Side-chain changes in a minibinder designed against Factor VIII intron 22 protein

The target is Factor VIII intron 22 protein from Vibrio, possibly a single domain of it.

Target sequence: MDSLHHQIFRNIDNYRLKAQDLKTEMYLCEAVLTKSNGCERALHAYNDACQKLVRRSQEVGDDYCAIRVLKKLHYALVNEMNNPDRGQAFRHKSYLLACDTLVEMCRLYRLYENEPRAQMCQEEFSRSITCNHPPKSH

Starting binder sequence: MSKDEEALKKRIKSILSGYVNGFLTEEEAFEVAEEIAKEYGVELKDVIDDVIKGIYKDYNEDLREDI

This is the structural model for those sequences.
């Protein structure tokens, strides 16, 4: 007999434990990025750690976790995009990643029929570009 | 029918939460979940995927807030 109870509890345990591990890695990568003073590898590592948790959360239907992680990542990327102590290439990569997270956040809000929040995210991001040091192409 | 199904899923979700919080072993939670399904005349395999998804649904409704 296929073990239904093993499938159920493996599913629950795998997500719960994996999500905890991914959150730990996310916070570690965030600390490294903060100390790095503009290291592109640290930027990509932080983004990748957050995106792993987003993907795993969406796989089990935990969209609440996914949106919270995406928002945390998005705001960190916008801060780096607008950080005058960063080089132009680093700020441009932060901008491109912020654009990606914006698309993902809007998709989630629209899945839940929340167009006002999707539009608010887009308007907020647009203001962050026009009111701050926007990235410049090299 | 949807009232009965909603009550069934809520009861099974409560049992699985007991497992997650350490109040029940895996075996105990499964046995109780199967007994609950039997009380409602359904097989656990037919409802369990919806119950697991439902663990997160209450939190997901926050994404609809502000409408």
């Amino acid at each position: 007999m296929d073990s239904l109870h093993h499938q159920i509890f493996r599913n629950i345990d795998n997500y719960r434990l994996k999500a905890q591990d991914l959150k730990t890695e996310m916070y570690l990568c965030e600390a490294v990025l903060t100390k790095s003073n503009g290291c592109e590898r640290a930027l990509h590592a932080y983004n990748d750690a957050c995106q792993k948790l987003v993907r795993r959360s969406q796989e089990v239907g935990d969209d609440y976790c996914a949106i919270r992680v995406l928002k945390k990542l998005h705001y960190a990327l916008v801060n780096e995009m607008n950080n005058p102590d960063r080089g132009q290439a680093f700020r441009h990569k932060s901008y491109l990643l912020a654009c990606d997270t914006l698309v993902e956040m809007c998709r989630l809000y629209r899945l839940y029929e929340n167009e006002p929040r999707a539009q608010m995210c887009q308007e907020e991001f647009s203001r962050s570009i026009t009111c701050n040091h926007p990235p410049k192409s090299h | 029918m949807s009232k009965d199904e909603e009550a069934l899923k809520k009861r099974i979700k409560s049992i699985l939460s007991g497992y997650v919080n350490g109040f029940l072993t895996e075996e105990e939670a499964f046995e109780v979940a199967e007994e609950i399904a039997k009380e409602y005349g359904v097989e656990l395999k037919d409802v369990i995927d919806d119950v697991i998804k439902g663990i997160y649904k209450d939190y997901n409704e926050d994404l609809r807030e502000d409408i």

Every complex described here is a computed model, and every outcome is a prediction drawn from those models rather than a measurement.

The first trial makes the change L44V in the binder's third helix, and it ranks worse than the starting design, which remains the incumbent. L44 rests against target L4, whereas the valine variant cannot be placed on the target with confidence. The shorter side chain may leave this hydrophobic patch underfilled.

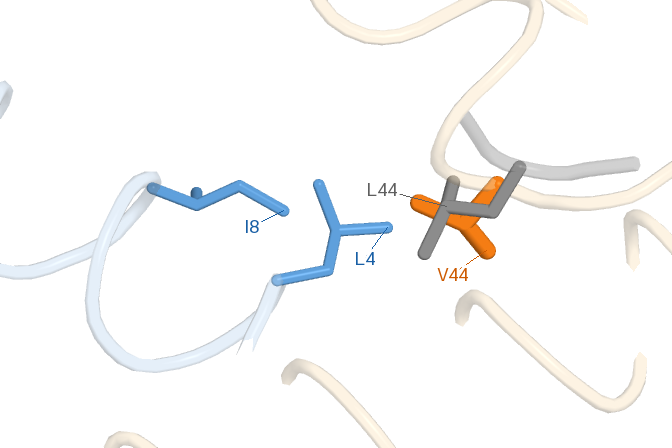
L44V near target L4 and I8, with the variant laid onto the earlier pose, the old side chain in gray, the new one in orange and target residues in blue. Each close-up shows one of several predicted models, with close polar atoms joined by dashes; some don't hold up in repeat predictions, and the text doesn't count them.

Trial 2 combines Y56H and E65K, both in the third helix. The pair ranks better and becomes the incumbent. Y56 lies against target Y15 and D62; H56 keeps Y15, meets V60 and forms a hydrogen bond to N11. Binder E65 only grazes target N114, and K65 has no lasting partner. The pose also shifts, with binder Y59 moving from target Y64 to R16. Histidine's new bond is a plausible source of the gain, but neither change is tested alone.

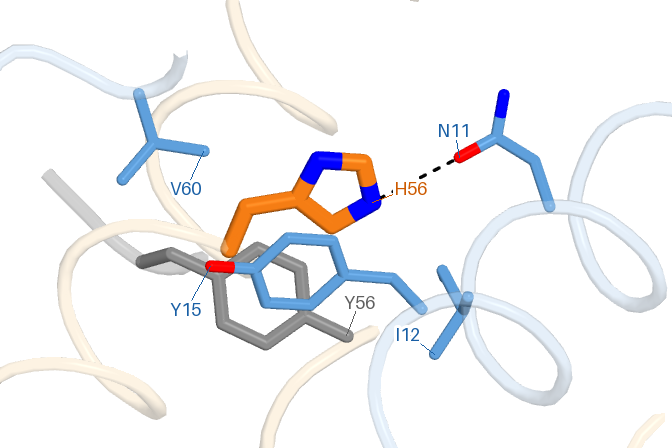
Y56H with target N11, I12, Y15 and V60, the old binder laid onto the new pose.

Y59I, one turn further along, ranks better in trial 3 and is carried forward. The tyrosine touches target R16 and A19 and hydrogen-bonds to Q20, while the isoleucine sits against Y15 and R16. A compact hydrophobic group may fit better between the ring of Y15 and the aliphatic stem of R16. The contacts explain this only partly, since the Q20 bond and several interactions elsewhere disappear.

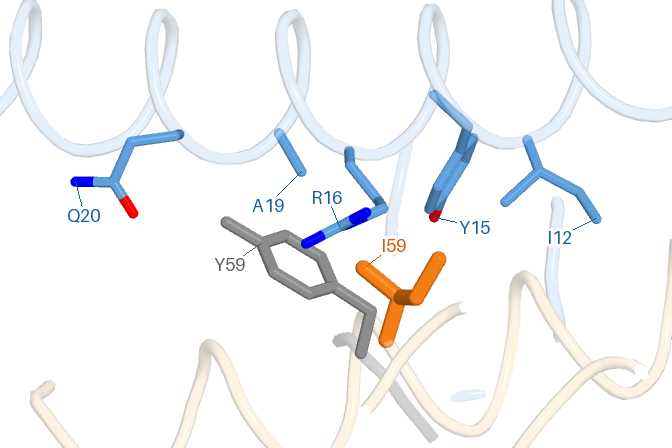
Y59I with target I12, Y15, R16, A19 and Q20.

In trial 4, K57R leaves the ranking essentially unchanged and is not kept. Both side chains are long and positive, and from this third-helix position both merely brush target V60 and G61.

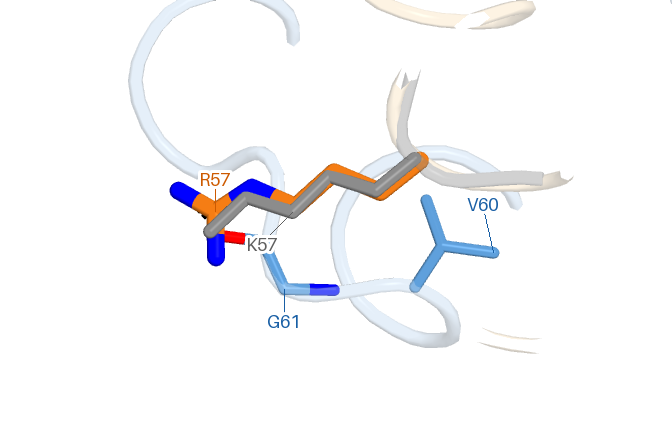
K57R with target V60 and G61.

Trial 5 introduces E61Y in the same helix, which ranks level with the incumbent and is set aside. Glutamate and tyrosine each make only glancing contact with target D62, so even removing a negative charge near this aspartate brings no evident benefit.

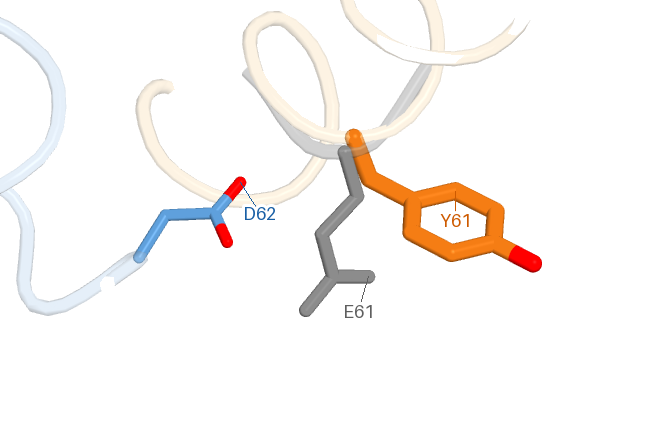
E61Y with target D62.

With H56P, trial 6 ranks far worse. The incumbent's H56 bonds to target N11 and leans on Y15, but the variant yields no reliable complex. Proline cannot supply that bond and lacks a backbone amide hydrogen, so it probably also distorts the helix that carries much of the interface.

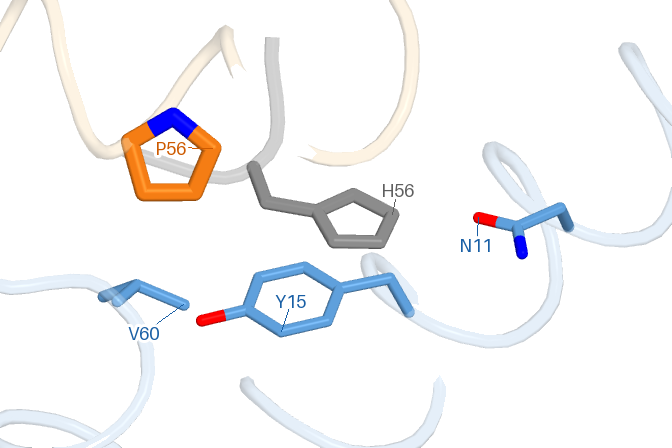
H56P with target N11, Y15 and V60, the variant laid onto the earlier pose.

Trial 7 pairs Y19W in the first helix with L63N in the third, and the result ranks far worse, with no trustworthy placement. Binder Y19 lies against target F9 and I12 and hydrogen-bonds to D13, while binder L63 contacts target A19 and K23. Tryptophan adds bulk and removes the hydroxyl; asparagine puts a polar group where a hydrophobic one sits. Either or both could be responsible.

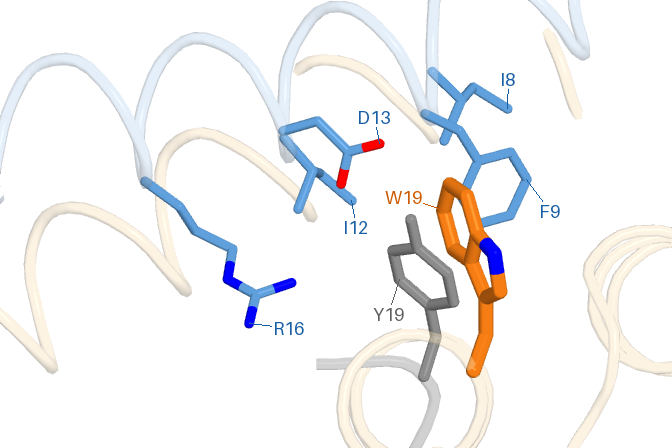
Y19W with target I8, F9, I12, D13 and R16, the variant laid onto the earlier pose.

H56F ranks worse in trial 8. Phenylalanine touches target N11, Y15 and V60 but cannot reproduce histidine's hydrogen bond to N11. Nearby, binder N60 loses its bonds to target S57 and D62 and its contact with V60. Taken with the tyrosine and proline versions, this suggests that position 56 benefits from a small polar ring able to engage N11.

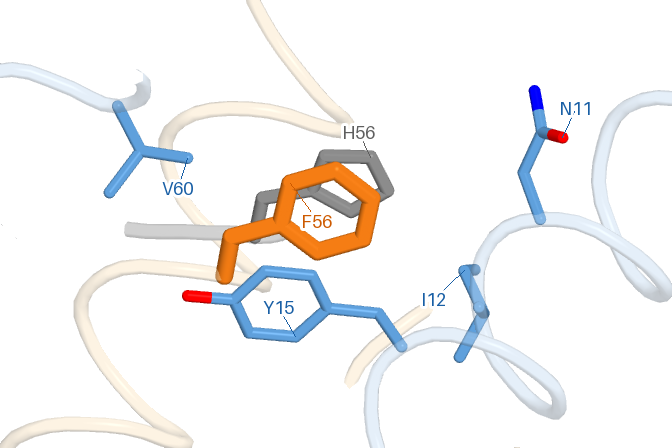
H56F with target N11, I12, Y15 and V60.

Trial 9 places A29D in the second helix and ranks far worse. Binder A29 sits against the ring of target F9, and with aspartate the docking becomes uncertain. A larger, charged group is likely to be both crowded and poorly hydrated beside that aromatic surface.

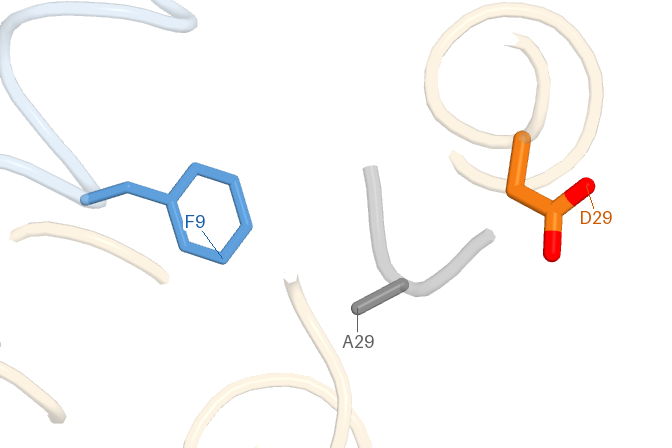
A29D with target F9, the variant laid onto the earlier pose.

The third-helix change I55F, in trial 10, ranks far worse than the incumbent. I55 meets target I12 in an aliphatic pairing, whereas the phenylalanine variant has no dependable pose. Both residues are hydrophobic, so the size and shape of the ring are the likelier problem.

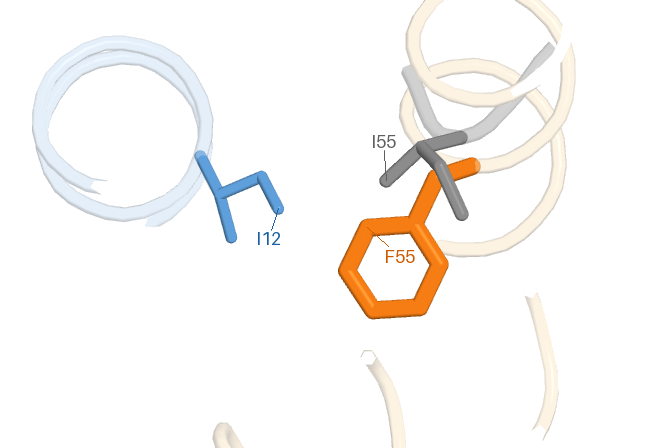
I55F with target I12.

In trial 11, E26Y in the second helix ranks far worse. E26 hydrogen-bonds to target H5 and lies against H5 and F9, although it also sits near the like charge of D13. Tyrosine removes that charge, yet no convincing complex forms. The carboxylate's bond to histidine may outweigh any repulsion, or the ring may simply not fit.

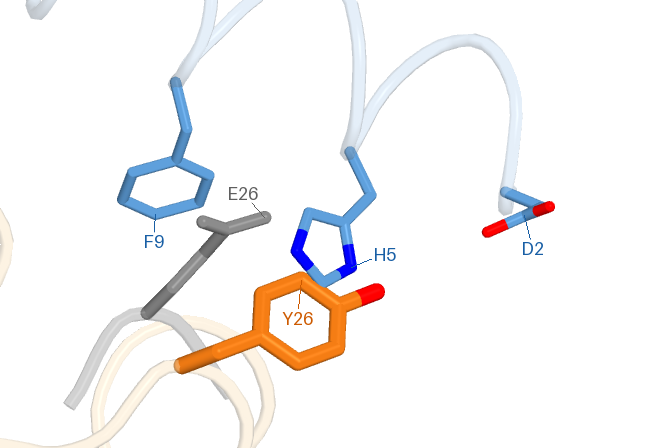
E26Y with target D2, H5 and F9, the variant laid onto the earlier pose.

Trial 12 tests R64K near the end of the third helix, and it ranks worse. Binder R64 forms a salt bridge with target D62 and lies along target D62, Y64 and C65. Lysine preserves the bridge and the C65 contact and adds a backbone hydrogen bond to target R68, but gives up the other packing. The breadth of the side chain may matter more here than its charge.

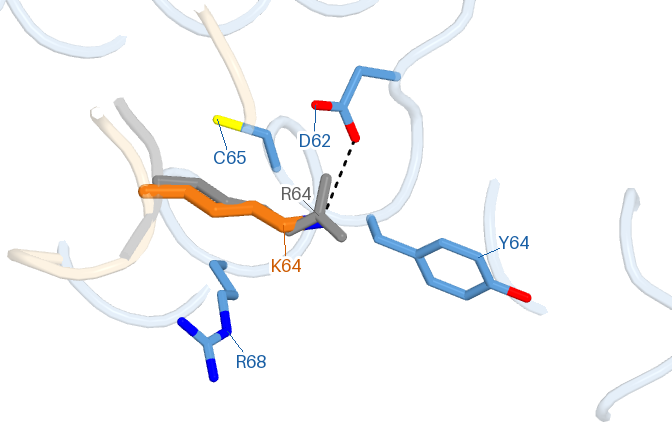
R64K with target D62, Y64, C65 and R68.

Together, E34Q in the second helix and I67A at the binder's C terminus rank worse in trial 13. Neither residue at position 34 holds a steady contact. I67, however, nestles against target M26 and V69 and bonds through its backbone to R68, while alanine only skims Y27, R68, V69 and K72. Binder N60 and L63 also lose some contacts. Removing the terminal hydrophobic anchor is the more likely cause.

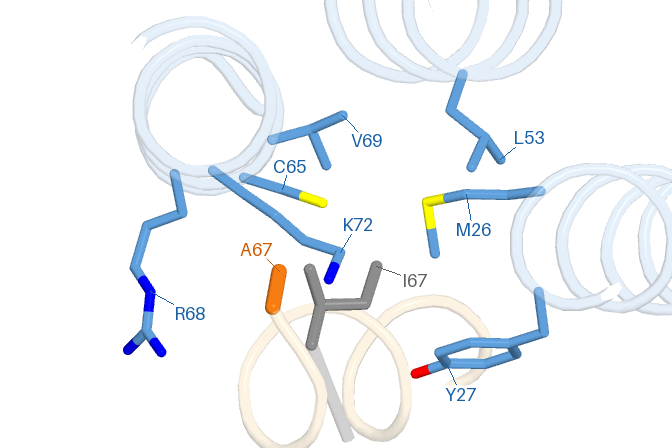
I67A with target M26, Y27, L53, C65, R68, V69 and K72.

Trial 14 takes E34Q alone, which ranks about the same as the incumbent and is not retained. The position again stays clear of the target, and small rearrangements elsewhere have no net effect. This points to I67A as the source of the preceding loss.

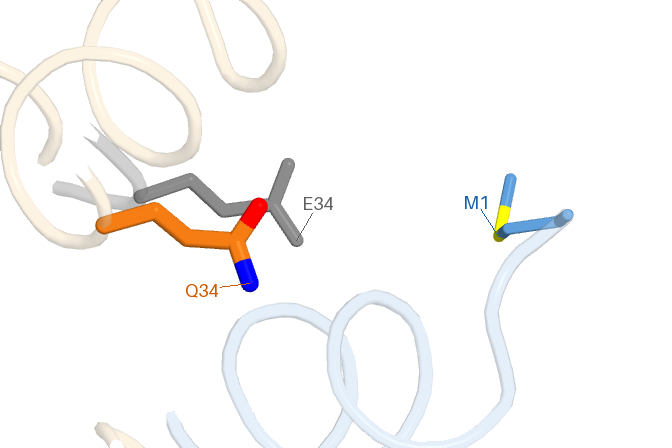
E34Q with target M1.

L44I makes no appreciable difference to the ranking in trial 15, and leucine stays. Isoleucine makes only slight contact with target L4, and binder F30 and K45 lose their hold on it. Close contact with L4 therefore seems dispensable. Isoleucine matches leucine in volume while valine is smaller, which may account for their different outcomes, although the target contacts do not settle this.

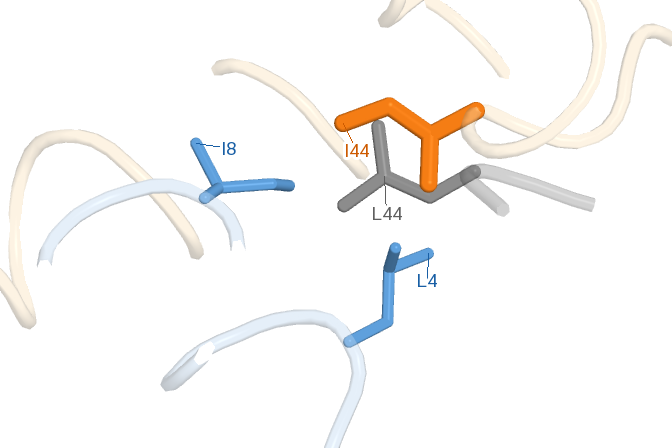
L44I with target L4 and I8.

In trial 16, R64Y ranks far better and becomes the incumbent. Arginine's salt bridge to target D62 is gone. The tyrosine instead lies among target A19, K23, L53 and C65, hydrogen-bonds to the backbone of A19 and makes a bond from its own backbone to R68. The ring appears to fill a largely nonpolar pocket while its hydroxyl finds a partner, a combination that neither arginine nor lysine achieves. Binder L63 and D66 give up some contacts as the region adjusts.

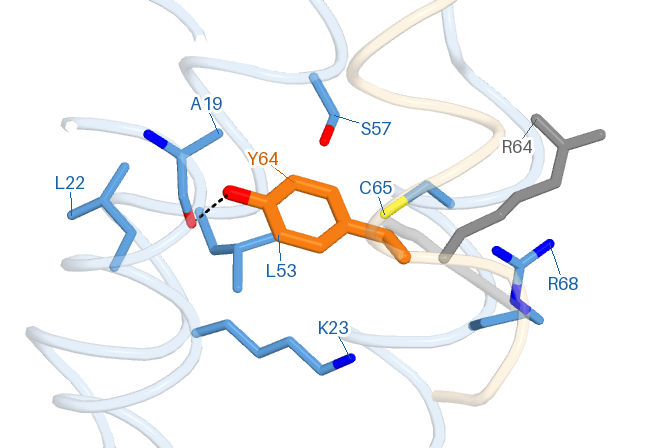
R64Y with target A19, L22, K23, L53, S57, C65 and R68.

Trial 17, E27V in the second helix, ranks on a par with the incumbent and is not adopted. Either side chain only just reaches target H5, consistent with a peripheral position that tolerates both charged and hydrophobic groups.

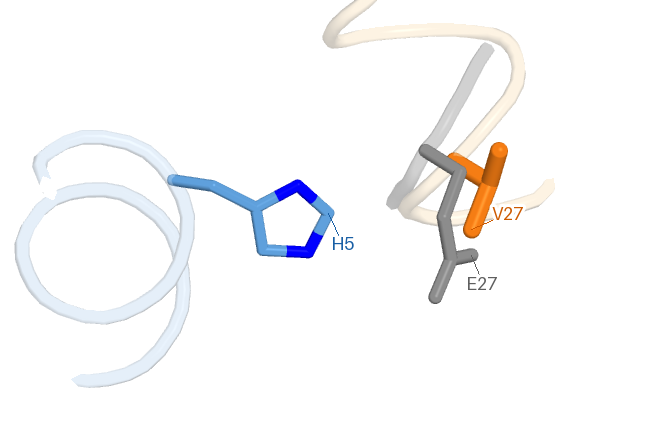
E27V with target H5.

The best design overall is that of trial 16, which carries Y56H, Y59I, R64Y and E65K. It ranks far better than the start, and its interface is predicted with confidence.

Final binder sequence: MSKDEEALKKRIKSILSGYVNGFLTEEEAFEVAEEIAKEYGVELKDVIDDVIKGIHKDINEDLYKDI

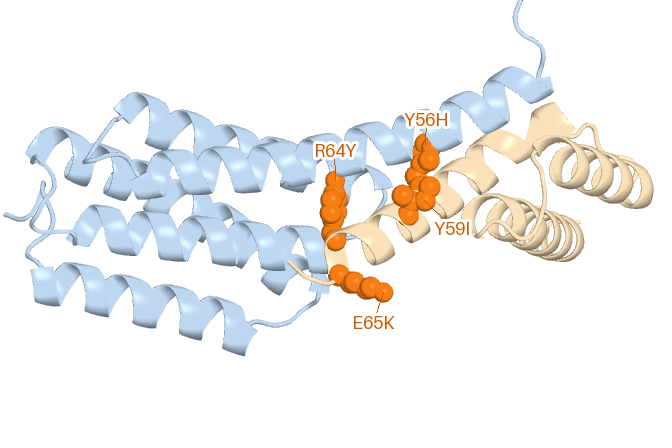
The final complex, with the target in pale blue, the binder in pale orange and the side chains that differ from the start as orange spheres.

The predictions favor a binder that covers the hydrophobic stripe of target L4, I8, F9 and I12 with closely fitted side chains. Binder L16, F30, I48 and I52 contribute to this surface, with a small residue at 29, isoleucine at 55 and a leucine-sized residue at 44. At its edge, binder E26 bonds to target H5 and binder Y19 to target D13.

Further along, the models favor histidine at binder position 56 for target N11, isoleucine at 59 against Y15 and R16, and tyrosine at 64, the clearest single gain, in the pocket formed by target A19, K23, L53 and C65. Binder N60 supplies hydrogen bonds to target Y15, S57 and D62, and a sizeable hydrophobic residue at 67 covers target M26 and V69. Binder positions 27, 34, 57 and 61 tolerate the changes tried. The predictions disfavor charge at 29, aromatic rings at 26 and 55, proline or phenylalanine at 56, lysine at 64, shortened side chains at 44 and 67, and the combination of Y19W with L63N.